# Designing a minibinder for a HEPN domain-containing protein

The target is a HEPN domain-containing protein from Planctomycetota.

Target sequence: MKNPNNCESSYKKALQKLQTANSCIDYANYGLNSGSMINWVCNEMGSALMWAMEAWLLAHGYSSDFSNWGSMRMQFREYAPETLWLKISNVLSELNFLDVVLLGDPYIDCLPRWPIEKWKSEAYICLSEVKVIISKINEDVISNKP

Starting binder sequence: GELAFIPFKSEELHLAFRKTMMALDKMGEKAEELVKEFRKEVRRLLDAGKDEEALKFMKDFLKKVQ

Computed backbone of the complex, before any changes:
């Protein structure tokens, strides 16, 4: 159910969260362009999506204690357009897989260990998808300016 | 779904994590086990709701690897 409590302070907070998300994208891009800066790139992209989801919730009048990311994600899943949630959920799964194949979990040795250039190629694809998602959320947030 | 990356509640926690991970990344492959140890402890503390302890741990860890 849509919360009618969309106000100017929540709108401004939503914009701040989107700025934080874009900063994470910039750091992810920097890390991928670096020959040695790969261990944290998936975390930057995942965080960008998390802050963008928070921004969407704030802009649509949902007050939330975001101290629990699981609870925040379930709230987003409940109220956001299904197609947007599915895109985000798919990218989060891809990021989780990329993180595992990069570090080589000894308990799942059956997973392929990718050459770094293949990993970077797939990570750039994920980054492109993250940018599209955040752009769509930004447009939605701006269109809901109180 | 279980996330491999660590979601942060605040920008302060994220910044401390990023700074430390960037420092570890500069060490190259020799830091791989340190990265695993660092991420494991940060997640343990955050899952336990110990945000202040996680922040101190990350800052202390950064001092040791710089």

All structures and outcomes here are computed predictions, and none has been tested by experiment.

## E32K

What does E32K, a charge reversal in the binder's second helix, do? It is predicted to stabilize the complex. E32 only grazes the target's L103 and R113, whereas K32 rests against L103, although the binder's M21 and M22 each give up a contact. The aliphatic stem of lysine may suit the neighbouring leucine, but the contacts offer only a thin explanation. This design becomes the parent, the best so far and the basis for the next change.

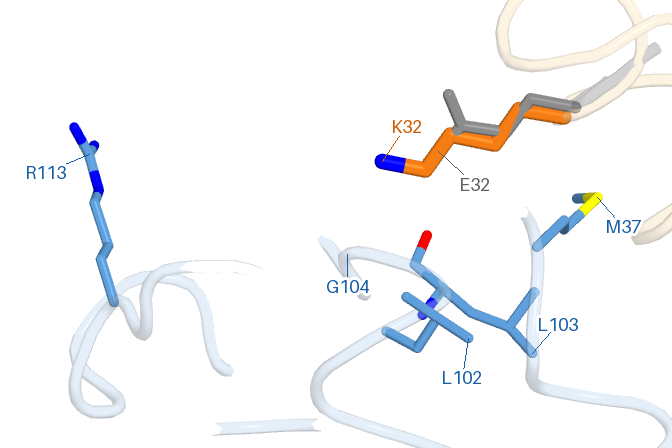
E32K near the target's L103 and R113, with the old side chain gray, the new one orange and target residues blue. These views use one predicted model apiece and draw its polar contacts as dashes; only those that persist from model to model count as bonds in the text.

## R18E and D25K

Suppose two charges in the first helix are reversed together, by R18E and D25K? Predicted binding is greatly reduced, and the binder adopts a different pose. In the parent, R18 lies against the target's Y27 and forms a salt bridge with E44, while D25 hydrogen-bonds to W40 and the backbone of M37. Afterwards, E18 hydrogen-bonds to the target's N39, and K25 just brushes L103. Both polar anchors are gone, so neither change can take the blame alone. The parent stays.

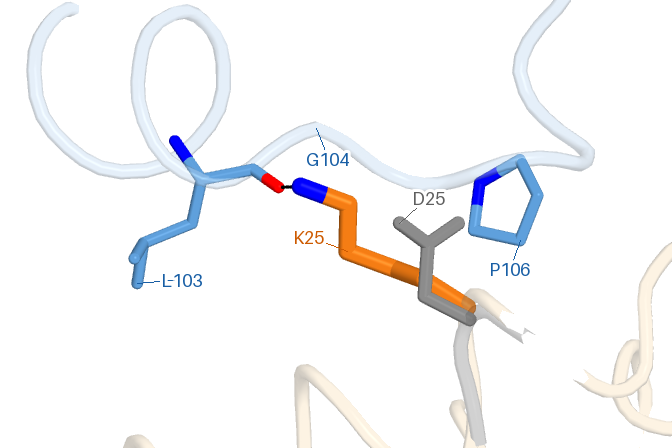
D25K, with the old binder laid onto the new pose, beside the target's L103, G104 and P106.

## L3I

Does it matter if L3I moves a side-chain branch in the binder's N-terminal loop? Predicted binding is essentially unchanged. L3 leans on the target's W69, while I3 makes only glancing contact with M50, R73 and N96. The binder's K36 also loses its hold on the target's L103. Two hydrophobic residues of equal size seem to serve about equally here, and leucine is kept.

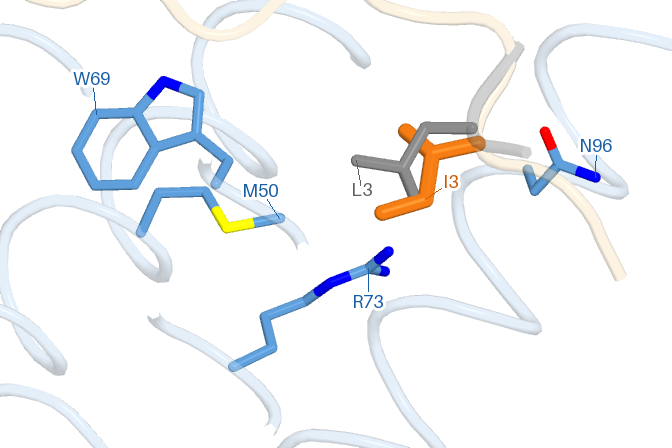
L3I among the target's M50, W69, R73 and N96.

## F5D

What follows when F5D puts a small acid in place of a ring in the same loop? The modelled interface deteriorates sharply. F5 nestles against the target's N43, G46, M50 and L92. D5 trades those contacts for a salt bridge with R73, and the binder's I6 loses its backbone hydrogen bond to the target's N43. An exposed ion pair is probably poor payment for leaving a partly hydrophobic surface uncovered. The change is dropped.

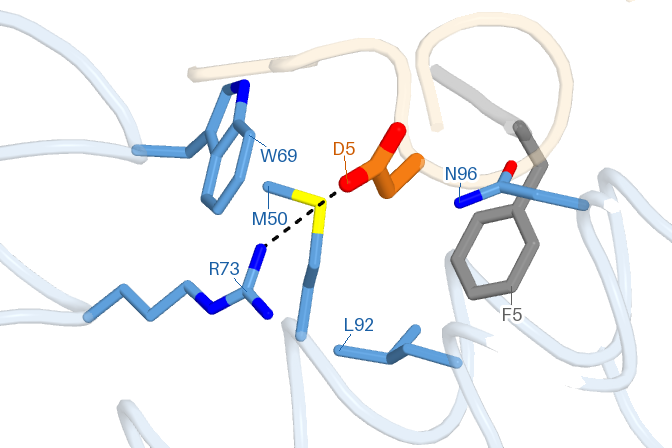
F5D, with the old binder laid onto the new pose, near the target's M50, R73 and L92.

## D25W

How does the first helix respond to the bulk of D25W? The change is predicted to destabilize the complex severely. W25 reaches the target's S36 and I38, but the hydrogen bonds from D25 to W40 and the M37 backbone disappear. Tryptophan has no oxygen to accept such bonds, and its extra surface apparently cannot compensate. Aspartate remains.

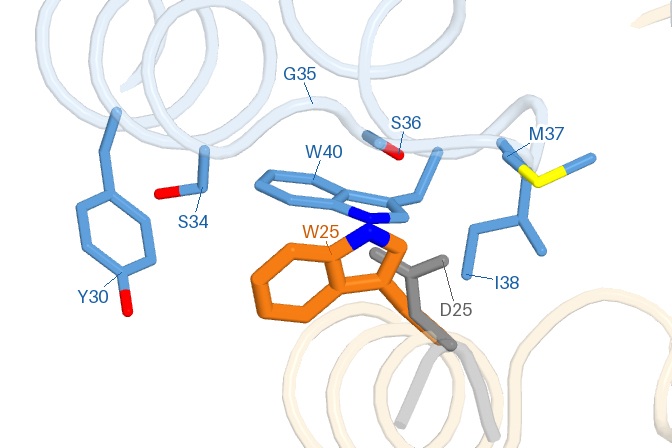
D25W beside the target's S36, M37, I38 and W40.

## K9R and R18G

What about pairing K9R, in the loop, with R18G, in the first helix? The result is a large predicted loss. The parent's K9 has only a light contact with the target's S67, while R18 engages Y27 and E44. The variant cannot be placed reliably, so its contacts cannot be read. Glycine removes the salt bridge and tends to loosen helices, making R18G a plausible cause, but the trial does not separate the two changes. Neither is kept.

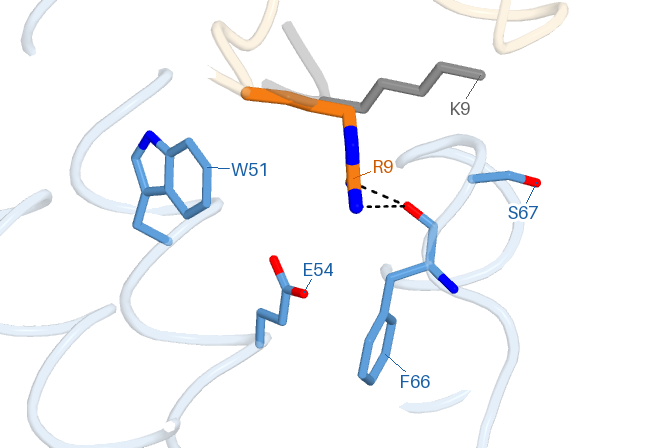
K9R near the target's W51, E54, F66 and S67.

## F5R and I6S

How does the loop fare when F5R and I6S make two neighbours polar? Predicted binding falls steeply. In the parent, F5 covers the patch around the target's G46 and M50, and the I6 backbone hydrogen-bonds to N43. Again, no dependable pose emerges. The result is consistent with a need for hydrophobic bulk at position 5, although I6S may contribute. The parent is retained.

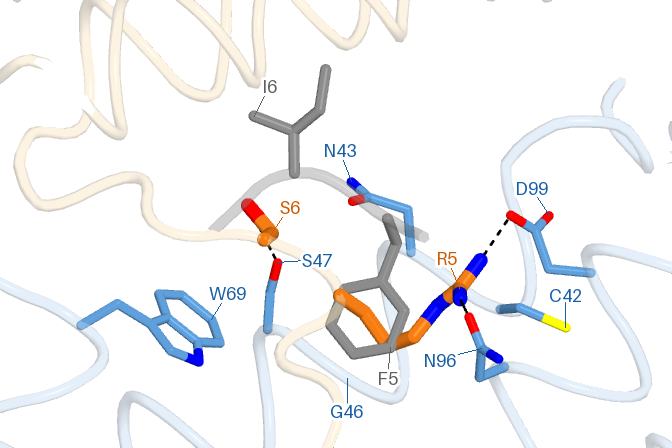
F5R and I6S near the target's N43, G46, N96 and D99.

## R18K

Are the two basic residues exchanged by R18K equivalent in the first helix? The change brings a large predicted loss. K18 still touches the target's Y27 and E44 and adds W40, but the salt bridge with E44 is gone. Elsewhere, the binder's K9 gains contact with the target's W69, while E11 loses its packing against the target's T20. Positive charge alone seems insufficient: arginine's longer reach and flat guanidinium group probably let it serve both Y27 and E44. R18 stays.

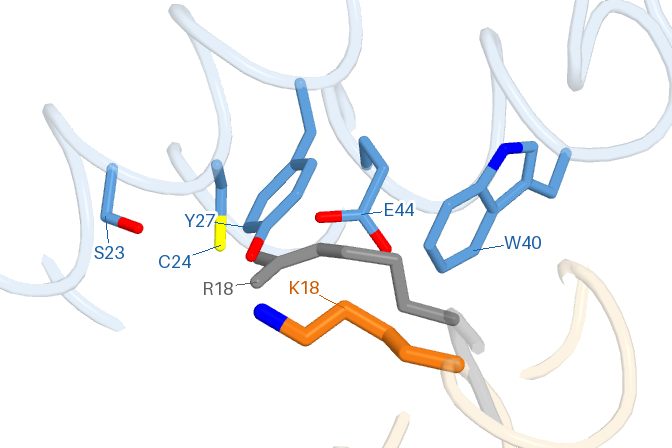
R18K among the target's Y27, W40 and E44.

## A4F and I6F

What happens when A4F and I6F place a ring on either side of the binder's F5? The modelled interface improves. F4 keeps alanine's contact and backbone hydrogen bond with the target's N96 and extends to V100. F6, like I6, offers a backbone hydrogen bond to N43. The binder's L3 and K9 also pick up the target's R73 and W69, respectively, while K36 loses its packing against L103. Added hydrophobic contact at V100 is a reasonable explanation, but neither change is tested alone. Both enter the parent.

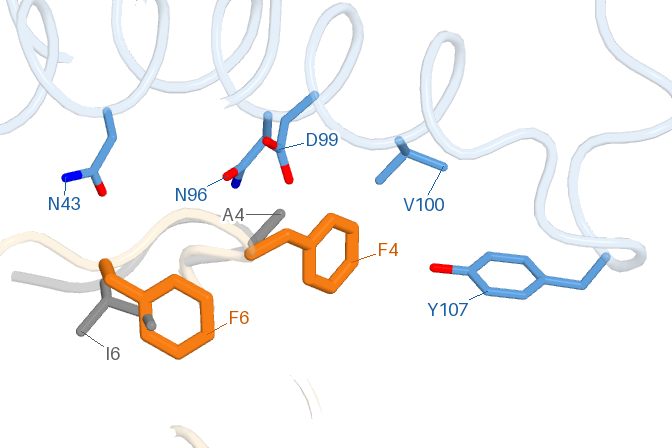
A4F and I6F near the target's N43, N96 and V100.

## L3P

What is the effect of stiffening the loop with L3P? Predicted binding is reduced. L3 now rests on the target's R73, whereas P3 shifts to N96, and the neighbouring F4 loses its packing against that residue. New contacts from the binder's K32 and K36 to the target's L102 and L103 do not offset this. Proline's short reach and constrained backbone may fit this stretch poorly, and the change is set aside.

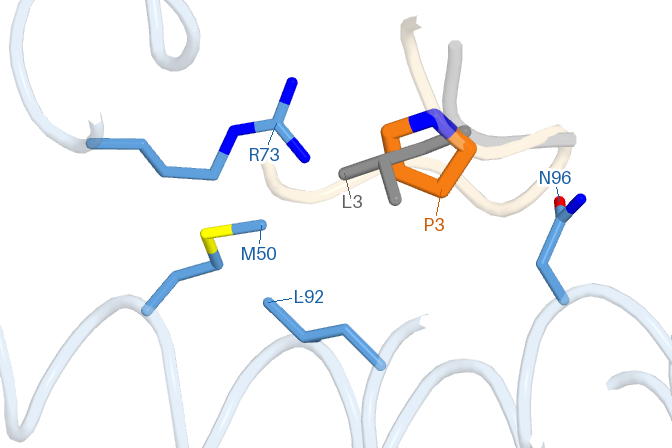
L3P among the target's M50, R73, L92 and N96.

## K32N

Back in the second helix, how does the shorter, neutral residue of K32N compare? It is predicted to destabilize the complex. In the current parent, K32 only skims the target's L103 and G104, and N32 is just as marginal against M37. Such faint contacts do not explain the difference. Lysine's charge or its greater tendency to form helices may matter, and it is retained.

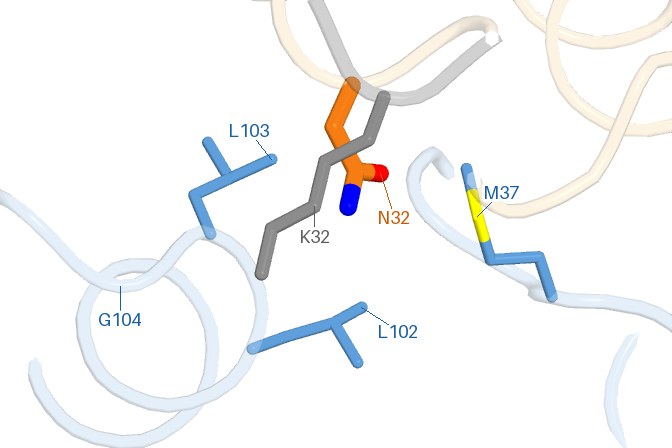
K32N near the target's M37, L103 and G104.

## D25E

What difference does the single extra methylene of D25E make to the first helix? The modelled interface deteriorates greatly. D25 here hydrogen-bonds to the target's S36, W40 and M37 backbone. E25 still touches M37 but makes none of those bonds, and the binder's M22 loses contact with the target's Y27 and Y30. Since the charge is the same, length is the likely issue: aspartate appears to hold its carboxylate at just the distance this site needs. The parent stands.

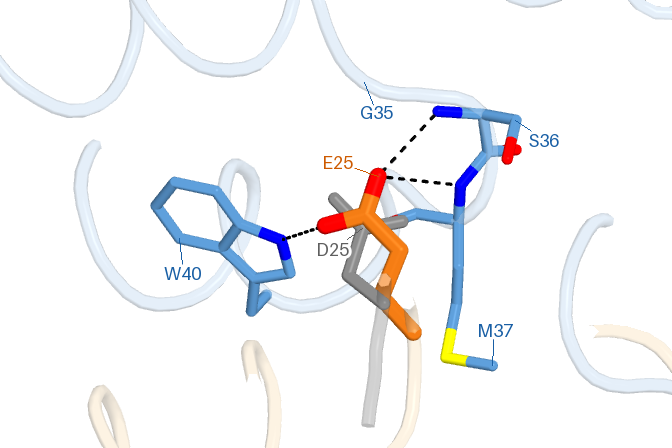
D25E beside the target's S36, M37 and W40.

## L3F

And if L3F puts an aromatic ring at position 3 of the loop? This gives a predicted gain. Where L3 meets only the target's R73, F3 spans M50, R73, L92 and N96. The binder's F5 also gains a backbone hydrogen bond to the target's D99. The broad ring probably covers this largely nonpolar surface more fully than leucine, isoleucine or proline can. L3F is carried forward.

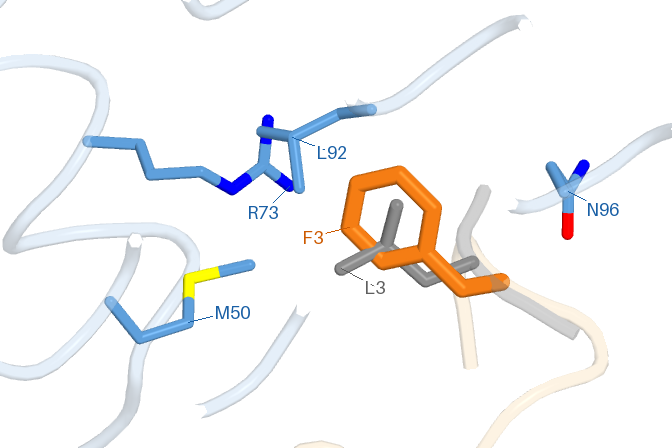
L3F among the target's M50, R73, L92 and N96.

## F5N

With phenylalanines now on both sides, what does F5N do to the loop? Predicted binding is reduced. F5 contacts the target's N43, G46, L95, N96 and D99, while N5 makes only a hydrogen bond to D99. Its neighbours suffer too: F3 loses the target's N96, and F4 loses V100 and I108, though it picks up N43. The ring at position 5 seems both to fill its own site and to position the residues beside it, so it stays.

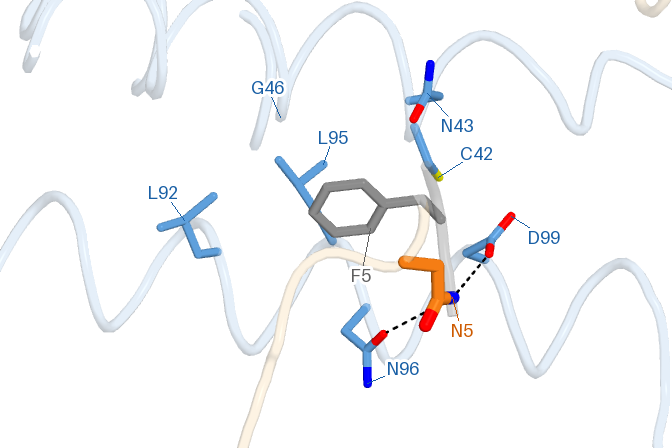
F5N near the target's N43, G46, L95, N96 and D99.

## E2D

What comes of shortening the acid near the binder's N-terminus with E2D? The outcome is a predicted loss. Both E2 and D2 form a salt bridge with the target's R73, but in the variant the binder's F4 no longer lies snugly against the target's N96. The shorter side chain may tug the loop out of position to reach its partner, though the contacts do not establish this. Glutamate is kept.

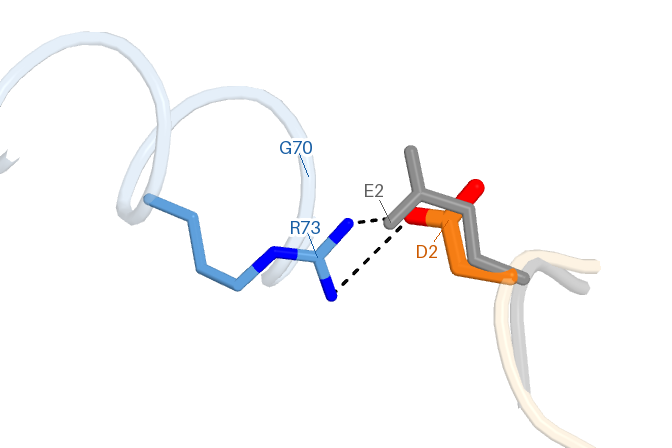
E2D beside the target's G70 and R73.

## E2Q

What if E2Q keeps the length of that side chain but removes its charge? The change is predicted to destabilize the complex. The salt bridge with the target's R73 vanishes, leaving Q2 only a faint contact with N96. The binder's F5 also loses packing against the target's D99, and D25 loses its hydrogen bond to W40. Together with E2D, this suggests that position 2 benefits from both charge and reach. The parent is unchanged.

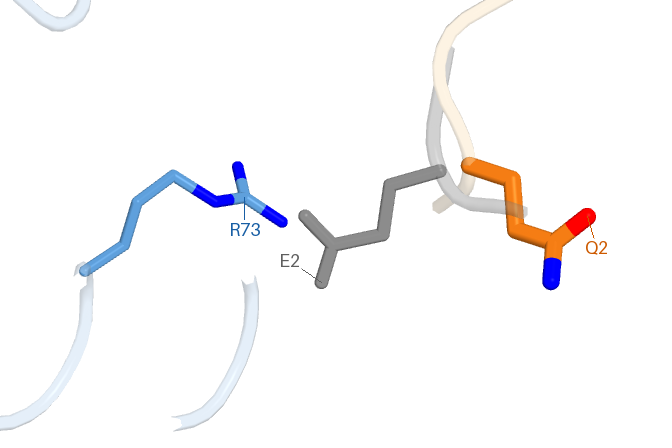
E2Q beside the target's R73.

## What this target wants from a binder

The best design overall combines L3F, A4F, I6F and E32K. Its modelled interface is confidently placed, and its predicted binding is greatly improved over the start.

Final binder sequence: GEFFFFPFKSEELHLAFRKTMMALDKMGEKAKELVKEFRKEVRRLLDAGKDEEALKFMKDFLKKVQ

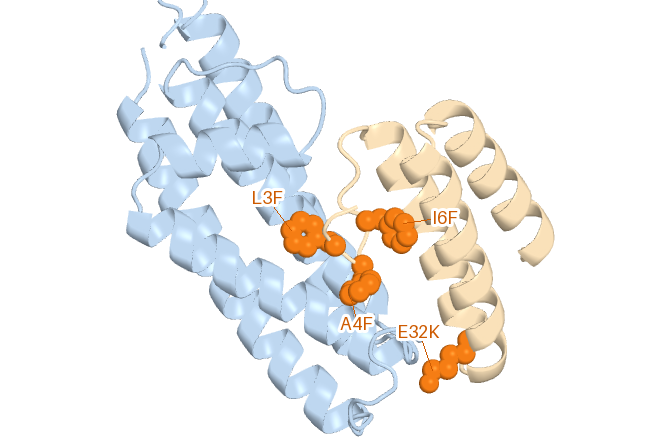
The whole final complex, with the target pale blue, the binder pale orange and side chains that differ from the start as orange spheres.

The predictions favor an aromatic N-terminal loop. The binder's F3 covers the target's M50 and L92, F4 reaches V100 and I108, and F5 lies against G46 and L95. F6 contacts the target through its backbone, and the value of its ring is unresolved. Backbone hydrogen bonds from positions 4 to 8 fasten the loop to the target's N96, D99, N43 and W69, while glutamate at position 2 pairs with R73.

In the first helix, the predictions favor precise polar partners: arginine at 18 for the target's Y27 and E44, and aspartate at 25 for M37 and W40. The binder's E11, H14, F17, M21 and M22 add further contacts but are never varied. In the second helix, lysine is favored at 32, and the untested V35, K36 and R39 gather around the target's L103, with R39 also pairing with D99.

The changes to avoid, by these predictions, are polar residues at 5, proline at 3, a shorter or neutral residue at 2, and replacements for R18 or D25, even those that preserve the charge.